# Side-chain substitutions in a minibinder against an archaeal HEPN domain protein

The target is a HEPN domain-containing protein from Archaea.

Target sequence: MVRSYIKIYGPPILEAIKALEAVAVDMSKAISLKFSHKCLPYPSQSNTRDWNAYLKNMERTYVDCYEPVRLISKAHQQLGEYDFFYEWDKEPNMEQVENLLGKIDEALDGLGCYYTINTK

Starting binder sequence: GLEVTYESGRPSDAIIEKMRRRMDELKAKAAALRAAGRDDPESLAFYRFVAIENYYFNELVAAPTGEKRLRVN

Modelled complex:
């Protein structure tokens, strides 16, 4: 599974993460692209038996304008030291990667954050 | 497999200083709420938010300098 892992340096972190979620929502109109990040309230358990309850809570608490089951990755544990990742359904080509990078730049430009993105 | 690394470029010192001022304001507000004994869910969420934002600010200050860069391996 190829993911675009993002490390964010500096405030405003919540605004940056929300902007990155919005990029995924926009991209999902054309491709399957899921995400996870450090600001999601995640179950403390390491298994998926609470996944449906978790998704219901996310719909109520975190995002009103998208379907968590379609956009939130089950692979939160792959986040490691990164702050956010996008999860590609299929390996992207360079044009797709560059398109995502352009959308991220536009989304974060006004916030002044420094960030790195590793697609692997 | 494909591996691509991108860096947005470190913000200027002027931008970092503006962020520092915002962080100082947030910490002062949190301190005032704590002094007032506020422990309701909204206040507790705010304390956590400020702690998280301050952590990322310290990461920025410690981050190496860098320019906007795209690298393919």
């Amino acid at each position: 599974m190829v993911r675009s892992y993002i490390k964010i340096y500096g405030p405003p972190i919540l605004e940056a993460i929300k902007a990155l979620e919005a990029v995924a929502v926009d991209m999902s109109k054309a491709i399957s692209l899921k995400f996870s990040h450090k600001c999601l309230p995640y179950p403390s358990q390491s298994n998926t038996r609470d996944w449906n309850a978790y998704l219901k809570n996310m719909e109520r608490t975190y995002v009103d304008c998208y379907e968590p089951v379609r956009l939130i990755s089950k692979a939160h544990q792959q986040l490691g030291e990164y702050d956010f990742f996008y999860e590609w359904d299929k390996e992207p080509n360079m044009e797709q990667v560059e398109n995502l990078l352009g959308k991220i730049d536009e989304a974060l430009d006004g916030l002044g954050c420094y960030y790195t993105i590793n697609t692997k | 497999g494909l591996e691509v690394t991108y860096e947005s470029g470190r913000p200027s010192d002027a931008i970092i200083e503006k962020m520092r001022r915002r962080m100082d304001e947030l910490k002062a507000k949190a301190a005032a709420l704590r002094a007032a004994g506020r422990d309701d869910p909204e206040s507790l969420a705010f304390y956590r938010f400020v702690a998280i934002e301050n952590y990322y600010f310290n990461e920025l200050v410690a981050a190496p300098t860098g320019e906007k860069r795209l690298r393919v391996n």

All structures and binding effects here are computational predictions, not experimental measurements.

## Trial 1: E3D+T65D

Binder Glu3 grazes target Thr119 and Lys120, while binder Thr65, in another loop, makes no lasting contact. The E3D+T65D variant, modelled in complex with the target, is seemingly a much stronger binder and becomes the running best.

Both aspartates stay peripheral, with Asp65 just reaching target Tyr114. Elsewhere, binder Tyr56 gains a hydrogen bond to target Lys38, but the contacts hardly explain so large a gain.

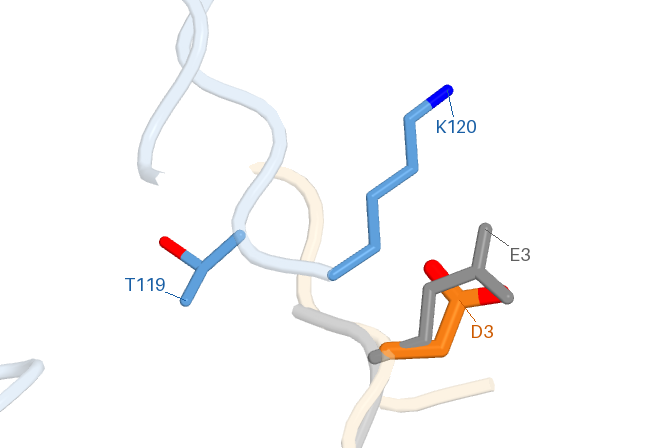
E3D beside target Thr119 and Lys120, with the old side chain gray, the new one orange and target residues blue. Only one of the repeated predictions is pictured each time, with dashes for its possible hydrogen bonds; the discussion ignores those that don't recur across predictions.

## Trial 2: L2I+E59R

Binder Leu2, in the N-terminal loop, rests on target Pro92, and Glu59, in the binder's second helix, lies against target Tyr9. Here L2I+E59R is predicted to raise binding, and both substitutions carry forward.

Ile2 adds contacts with target Val2 and Val97 and a backbone hydrogen bond to Glu91. Arg59 still meets target Tyr9, hydrogen-bonds to the Ile8 backbone and forms a salt bridge with Asp83. These bonds plausibly outweigh repulsion from nearby target Lys38, although either substitution could supply the gain.

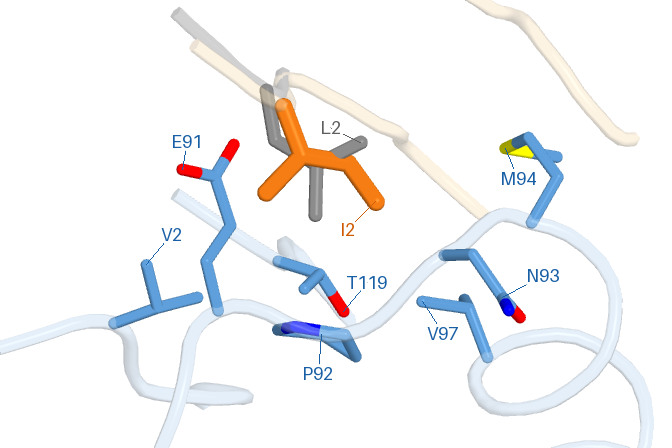
L2I among target Val2, Glu91, Pro92 and Val97.

## Trial 3: Y56R+R59M

Tyr56, in the binder's second helix, lies against target Gly10, Ile13 and Asp83, hydrogen-bonding to Asp83 and, backbone to backbone, to Gly10. Binder Arg59 engages target Ile8, Tyr9 and Asp83. The predicted outcome for Y56R+R59M is a binder likely far looser than the running best.

Arg56 takes over the bonds to target Ile8 and Asp83, while Met59 keeps only Tyr9. Moving the arginine one helical turn apparently cannot replace having both the ring and the charge.

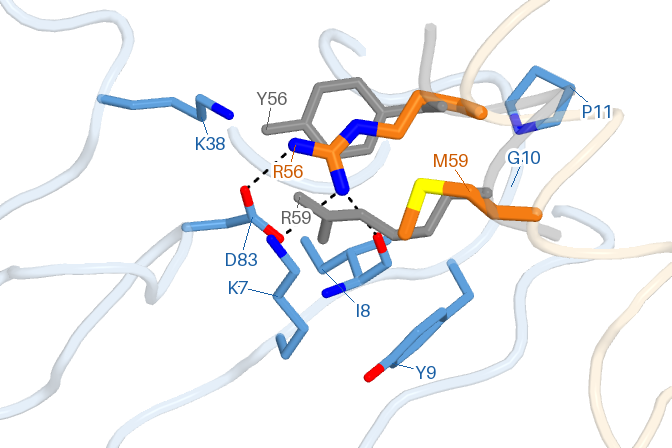
Y56R+R59M with target Ile8, Tyr9, Gly10, Lys38 and Asp83.

## Trial 4: R59Y

Binder Arg59, which links target Ile8, Tyr9 and Asp83, now changes alone. Modelled with the target, the R59Y variant is seemingly a weaker binder and is set aside.

Tyr59 touches target Tyr9 but makes neither the salt bridge nor the hydrogen bond. Glutamate and methionine also reach that ring, so arginine's advantage probably lies in its polar interactions.

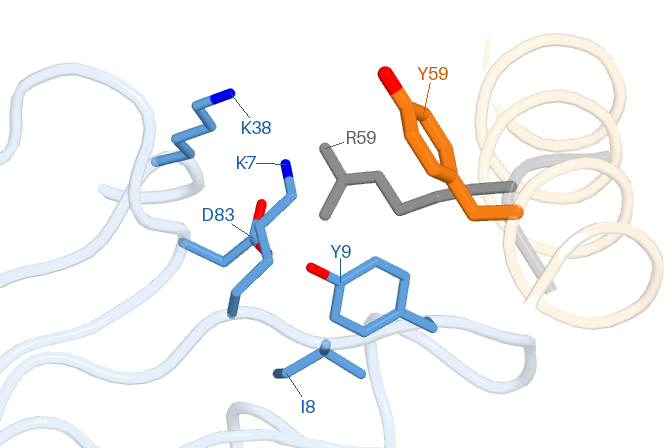
R59Y with target Ile8, Tyr9, Lys38 and Asp83.

## Trial 5: S8W+A63S

Ser8, just past the binder's first strand, hydrogen-bonds to the backbone of target Tyr115. Binder Ala63, in a loop, nestles against target Tyr9 and Tyr114. Here S8W+A63S sharply lowers predicted binding and is dropped.

The binder cannot be placed reliably, so there are no new contacts to read. Tryptophan may crowd a close backbone pairing, or serine may suit the aromatic patch poorly.

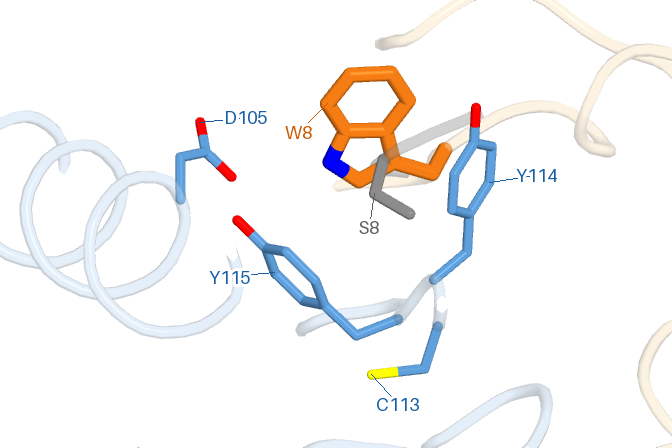
S8W near target Asp105, Tyr114 and Tyr115.

## Trial 6: F49V+Y56D

On the binder's second helix, Phe49 covers target Leu14, and Tyr56 spans target Gly10, Ile13 and Asp83. For F49V+Y56D, the prediction is a much looser binder than the running best.

Val49 falls short of the target. Asp56 touches target Tyr9 and Gly10 but loses both hydrogen bonds. Less buried surface and an acid near target Asp83 could each contribute.

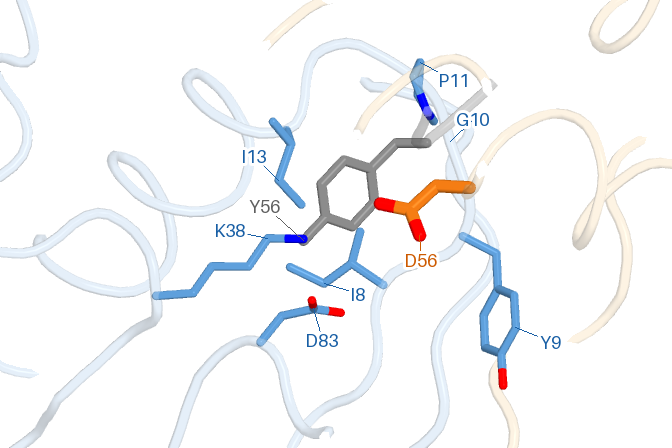
Y56D with target Tyr9, Gly10, Ile13 and Asp83.

## Trial 7: Y6V+Y56W

Tyr6, on the binder's first strand, pairs with the backbone of target Ile117, contacts Leu101 and Tyr115, and hydrogen-bonds to Asp105. Binder Tyr56 similarly bonds to target Asp83. The modelled Y6V+Y56W variant appears a far weaker binder and is not kept.

No trustworthy arrangement of the complex emerges. Each substitution removes a hydroxyl suited to a target aspartate and changes the side chain's size, so either could be responsible.

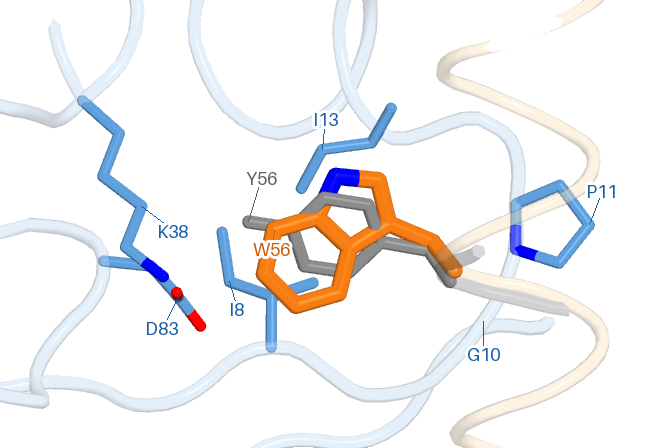
Y56W near target Gly10, Ile13, Lys38 and Asp83.

## Trial 8: P64R

Pro64, in a binder loop, only brushes target Tyr114. Here P64R is computed to lower binding greatly, so proline stays.

Arg64 finds no stable partner, and binder Tyr6 sits less closely against target Asp105. Contacts explain little of the drop; perhaps proline's rigid ring holds the loop in a useful shape.

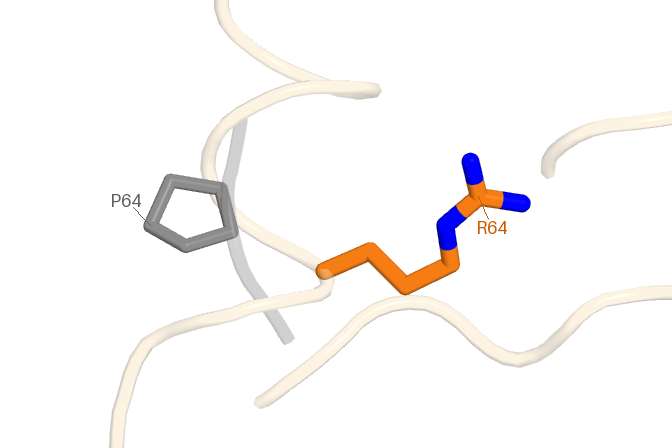
P64R, with no target residue near enough to draw.

## Trial 9: G66Q

Gly66, in the same binder loop, has a glancing contact with target Tyr114. The expected outcome for G66Q is a binder on par with the running best, which stays unchanged.

Gln66 is equally marginal to the interface, suggesting room for a side chain but little for it to grip.

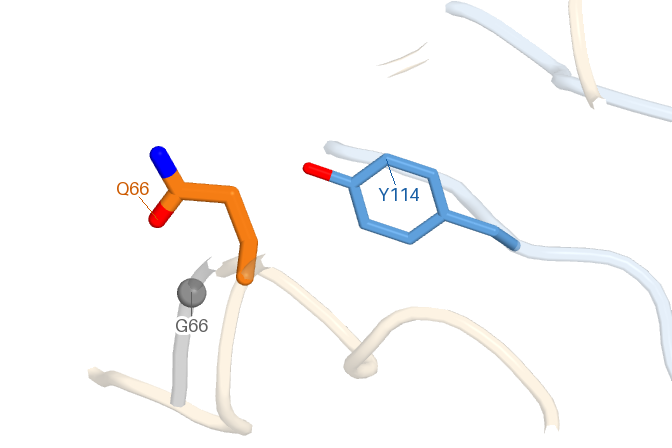
G66Q beside target Tyr114.

## Trial 10: E53T

Glu53, on the binder's second helix, contacts target Pro12 and Ile13 and hydrogen-bonds to the backbone of Ile13 and Leu14. In the modelled complex, E53T is seemingly a weaker binder, so glutamate remains.

Thr53 only skims target Pro11, and binder Tyr56 loses its backbone bond to target Gly10. Glutamate probably caps exposed amides at the start of a target helix, which the short, neutral threonine cannot reach.

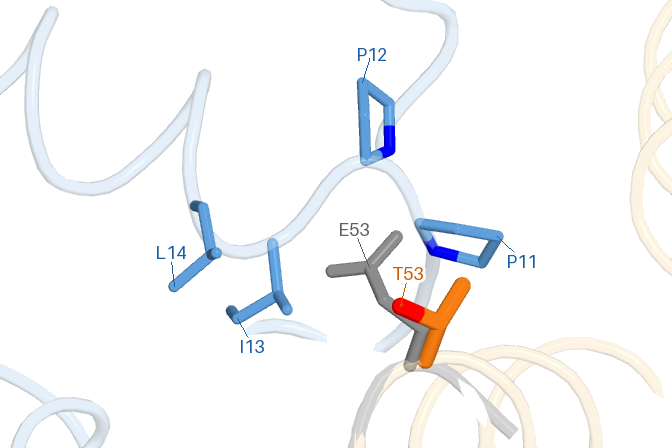
E53T with target Pro11, Pro12, Ile13 and Leu14.

## Trial 11: V4T+Y56N

Val4, on the binder's first strand, contacts target Met94 and Val97 and pairs with the Thr119 backbone. Binder Tyr56 bridges target Gly10, Ile13 and Asp83. Here V4T+Y56N is predicted to lower binding steeply and is discarded.

Thr4 preserves the pairing and the contact with target Met94, whereas Asn56 merely touches target Gly10. The contacts point toward the missing tyrosine, though a polar threonine on a hydrophobic patch may also cost something.

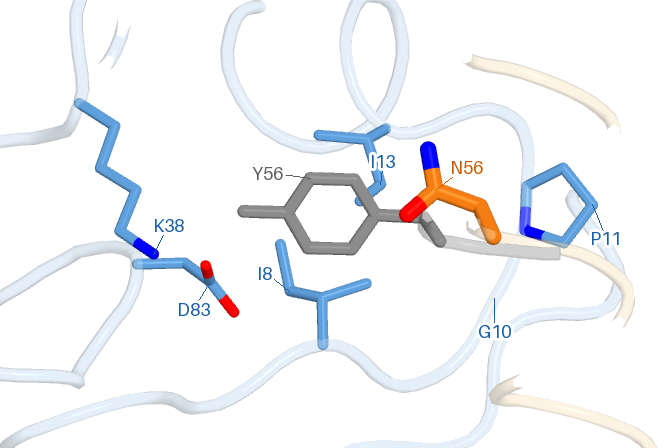
Y56N with target Gly10, Ile13 and Asp83.

## Trial 12: E53D+Y56Q

Binder Glu53 bonds to the backbone of target Ile13 and Leu14, and binder Tyr56 to target Gly10 and Asp83. The computed outcome for E53D+Y56Q is a binder likely looser than the running best.

Asp53 keeps the bond to target Ile13 but not to Leu14. Gln56 retains both of tyrosine's hydrogen bonds without its ring. This partial mimicry may explain why the loss is smaller than in the other pairs that replace Tyr56.

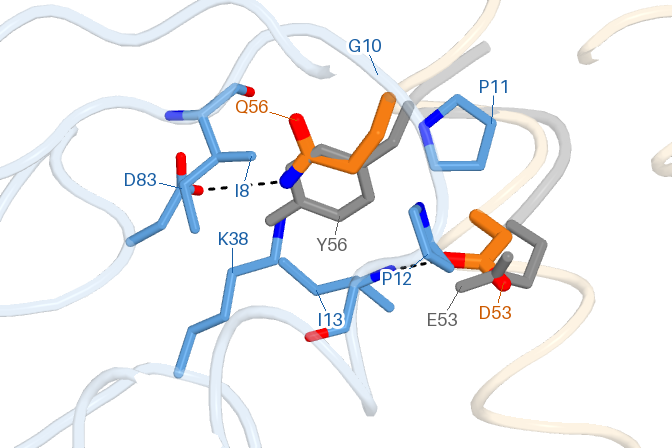
E53D+Y56Q with target Gly10, Pro11, Pro12, Ile13 and Asp83.

## Trial 13: M19K

Met19, on the binder's first helix, leans on target Pro11 and Gly112. The M19K variant, modelled with the target, is seemingly a stronger binder and becomes the running best.

Lys19 preserves both contacts and adds hydrogen bonds to the backbone of target Pro11 and Leu111. Its aliphatic stem probably stands in for methionine while its charged tip satisfies exposed carbonyls.

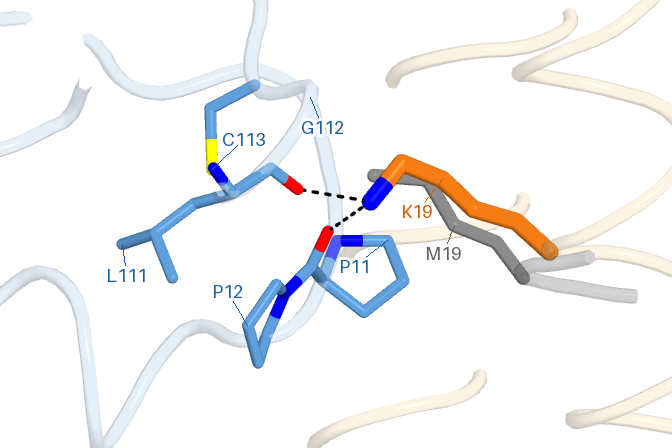
M19K with target Pro11, Leu111 and Gly112.

## Trial 14: R48I+F57P

In the binder's second helix, Arg48 lies along target Pro41 and Tyr42, and Phe57 covers target Pro11. Here R48I+F57P is expected to lower binding substantially, and neither substitution is retained.

Neither new residue holds a contact, and binder Tyr56 fits less closely against target Gly10 and Asp83. Proline may distort the helix, but its effect cannot be separated from the loss of Arg48.

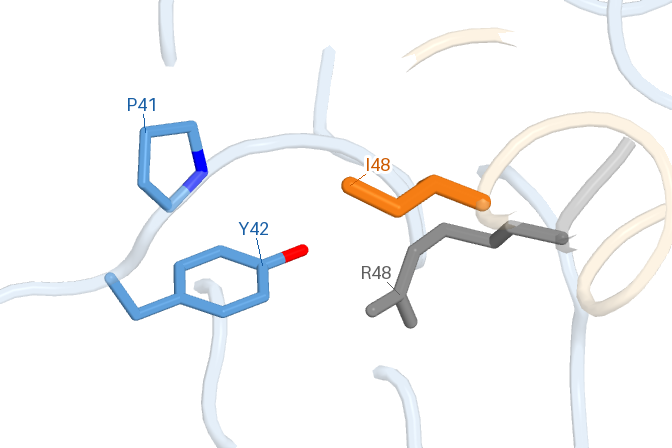
R48I with target Pro41 and Tyr42.

## Trial 15: G9L+K19Q

Gly9, in a binder loop, sits at the fringe of target Tyr114. Binder Lys19 engages target Pro11, Leu111 and Gly112. For G9L+K19Q, the prediction is a looser binder than the running best.

Leu9 stays peripheral. Gln19 keeps both hydrogen bonds but loses contact with target Gly112. Lysine's charge and reach may therefore matter, or the loop may need glycine's flexibility.

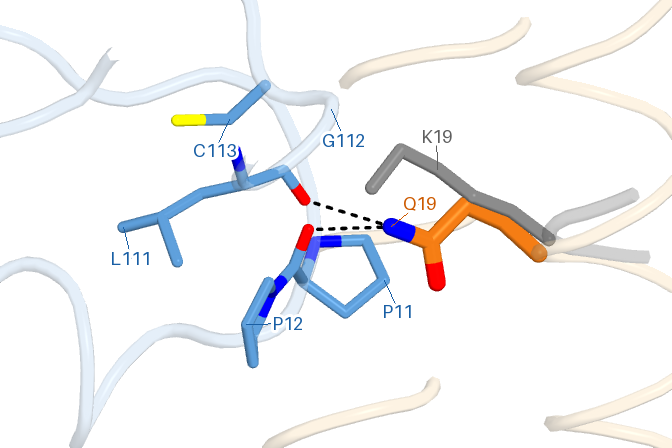
K19Q with target Pro11, Leu111 and Gly112.

## Trial 16: F57M

Binder Phe57 rests its ring on target Pro11. The modelled F57M variant is seemingly no different as a binder, and phenylalanine stays.

Met57 makes the same contact, suggesting that a sizeable hydrophobic side chain compatible with the helix is enough.

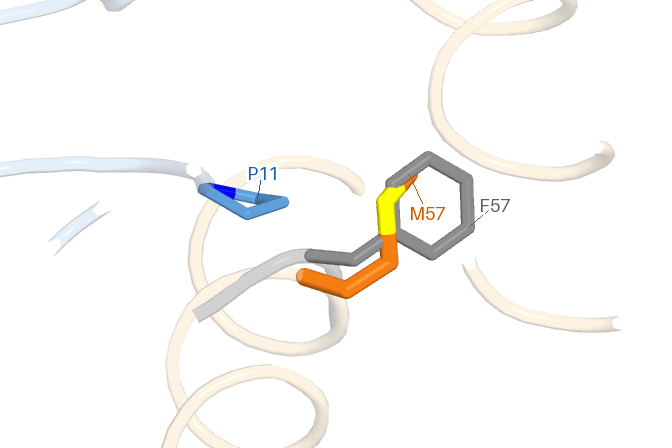
F57M against target Pro11.

## The best design: L2I+E3D+M19K+E59R+T65D

The best design combines the substitutions of trials 1, 2 and 13 and is predicted to bind far more strongly than the starting binder.

Final binder sequence: GIDVTYESGRPSDAIIEKKRRRMDELKAKAAALRAAGRDDPESLAFYRFVAIENYYFNRLVAAPDGEKRLRVN

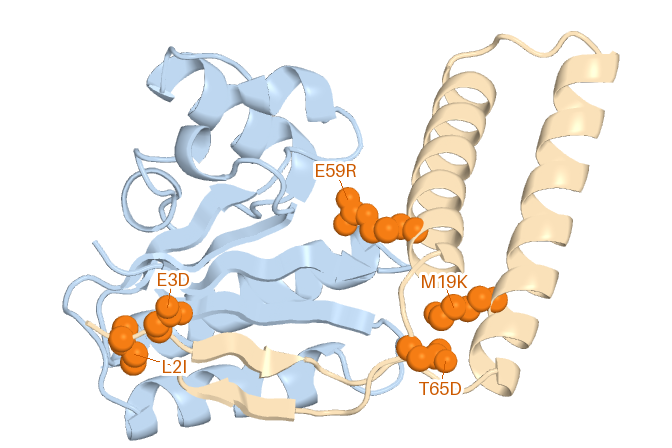
The final complex, with the target pale blue, the binder pale orange and side chains that differ from the start as orange spheres.

## What this target wants from a binder

The predictions favor a binder strand paired with the target's Tyr115 to Thr119 stretch. In the best design, binder Ile2 and Val4 cover target Pro92 and Met94, binder Tyr6 bonds to target Asp105, and a small binder Ser8 fits against the target backbone.

On the binder's helices, they favor side chains that combine close contact with hydrogen bonding. These are Tyr56 and Arg59 at target Asp83, Glu53 at the backbone of target Ile13, and Lys19 at the backbone of target Pro11 and Leu111. Binder position 57 accepts phenylalanine or methionine, and position 66 tolerates glutamine. Binder Asp3 and Asp65 are favored as a pair, for unclear reasons.

The predictions argue against shortening binder Glu53, trading Arg59 for tyrosine or replacing Pro64 with arginine. Less certainly, because these substitutions come in pairs, they disfavor replacing binder Tyr56 or Tyr6, shrinking Arg48 or Phe49, adding bulk at Ser8, and putting proline in the second helix.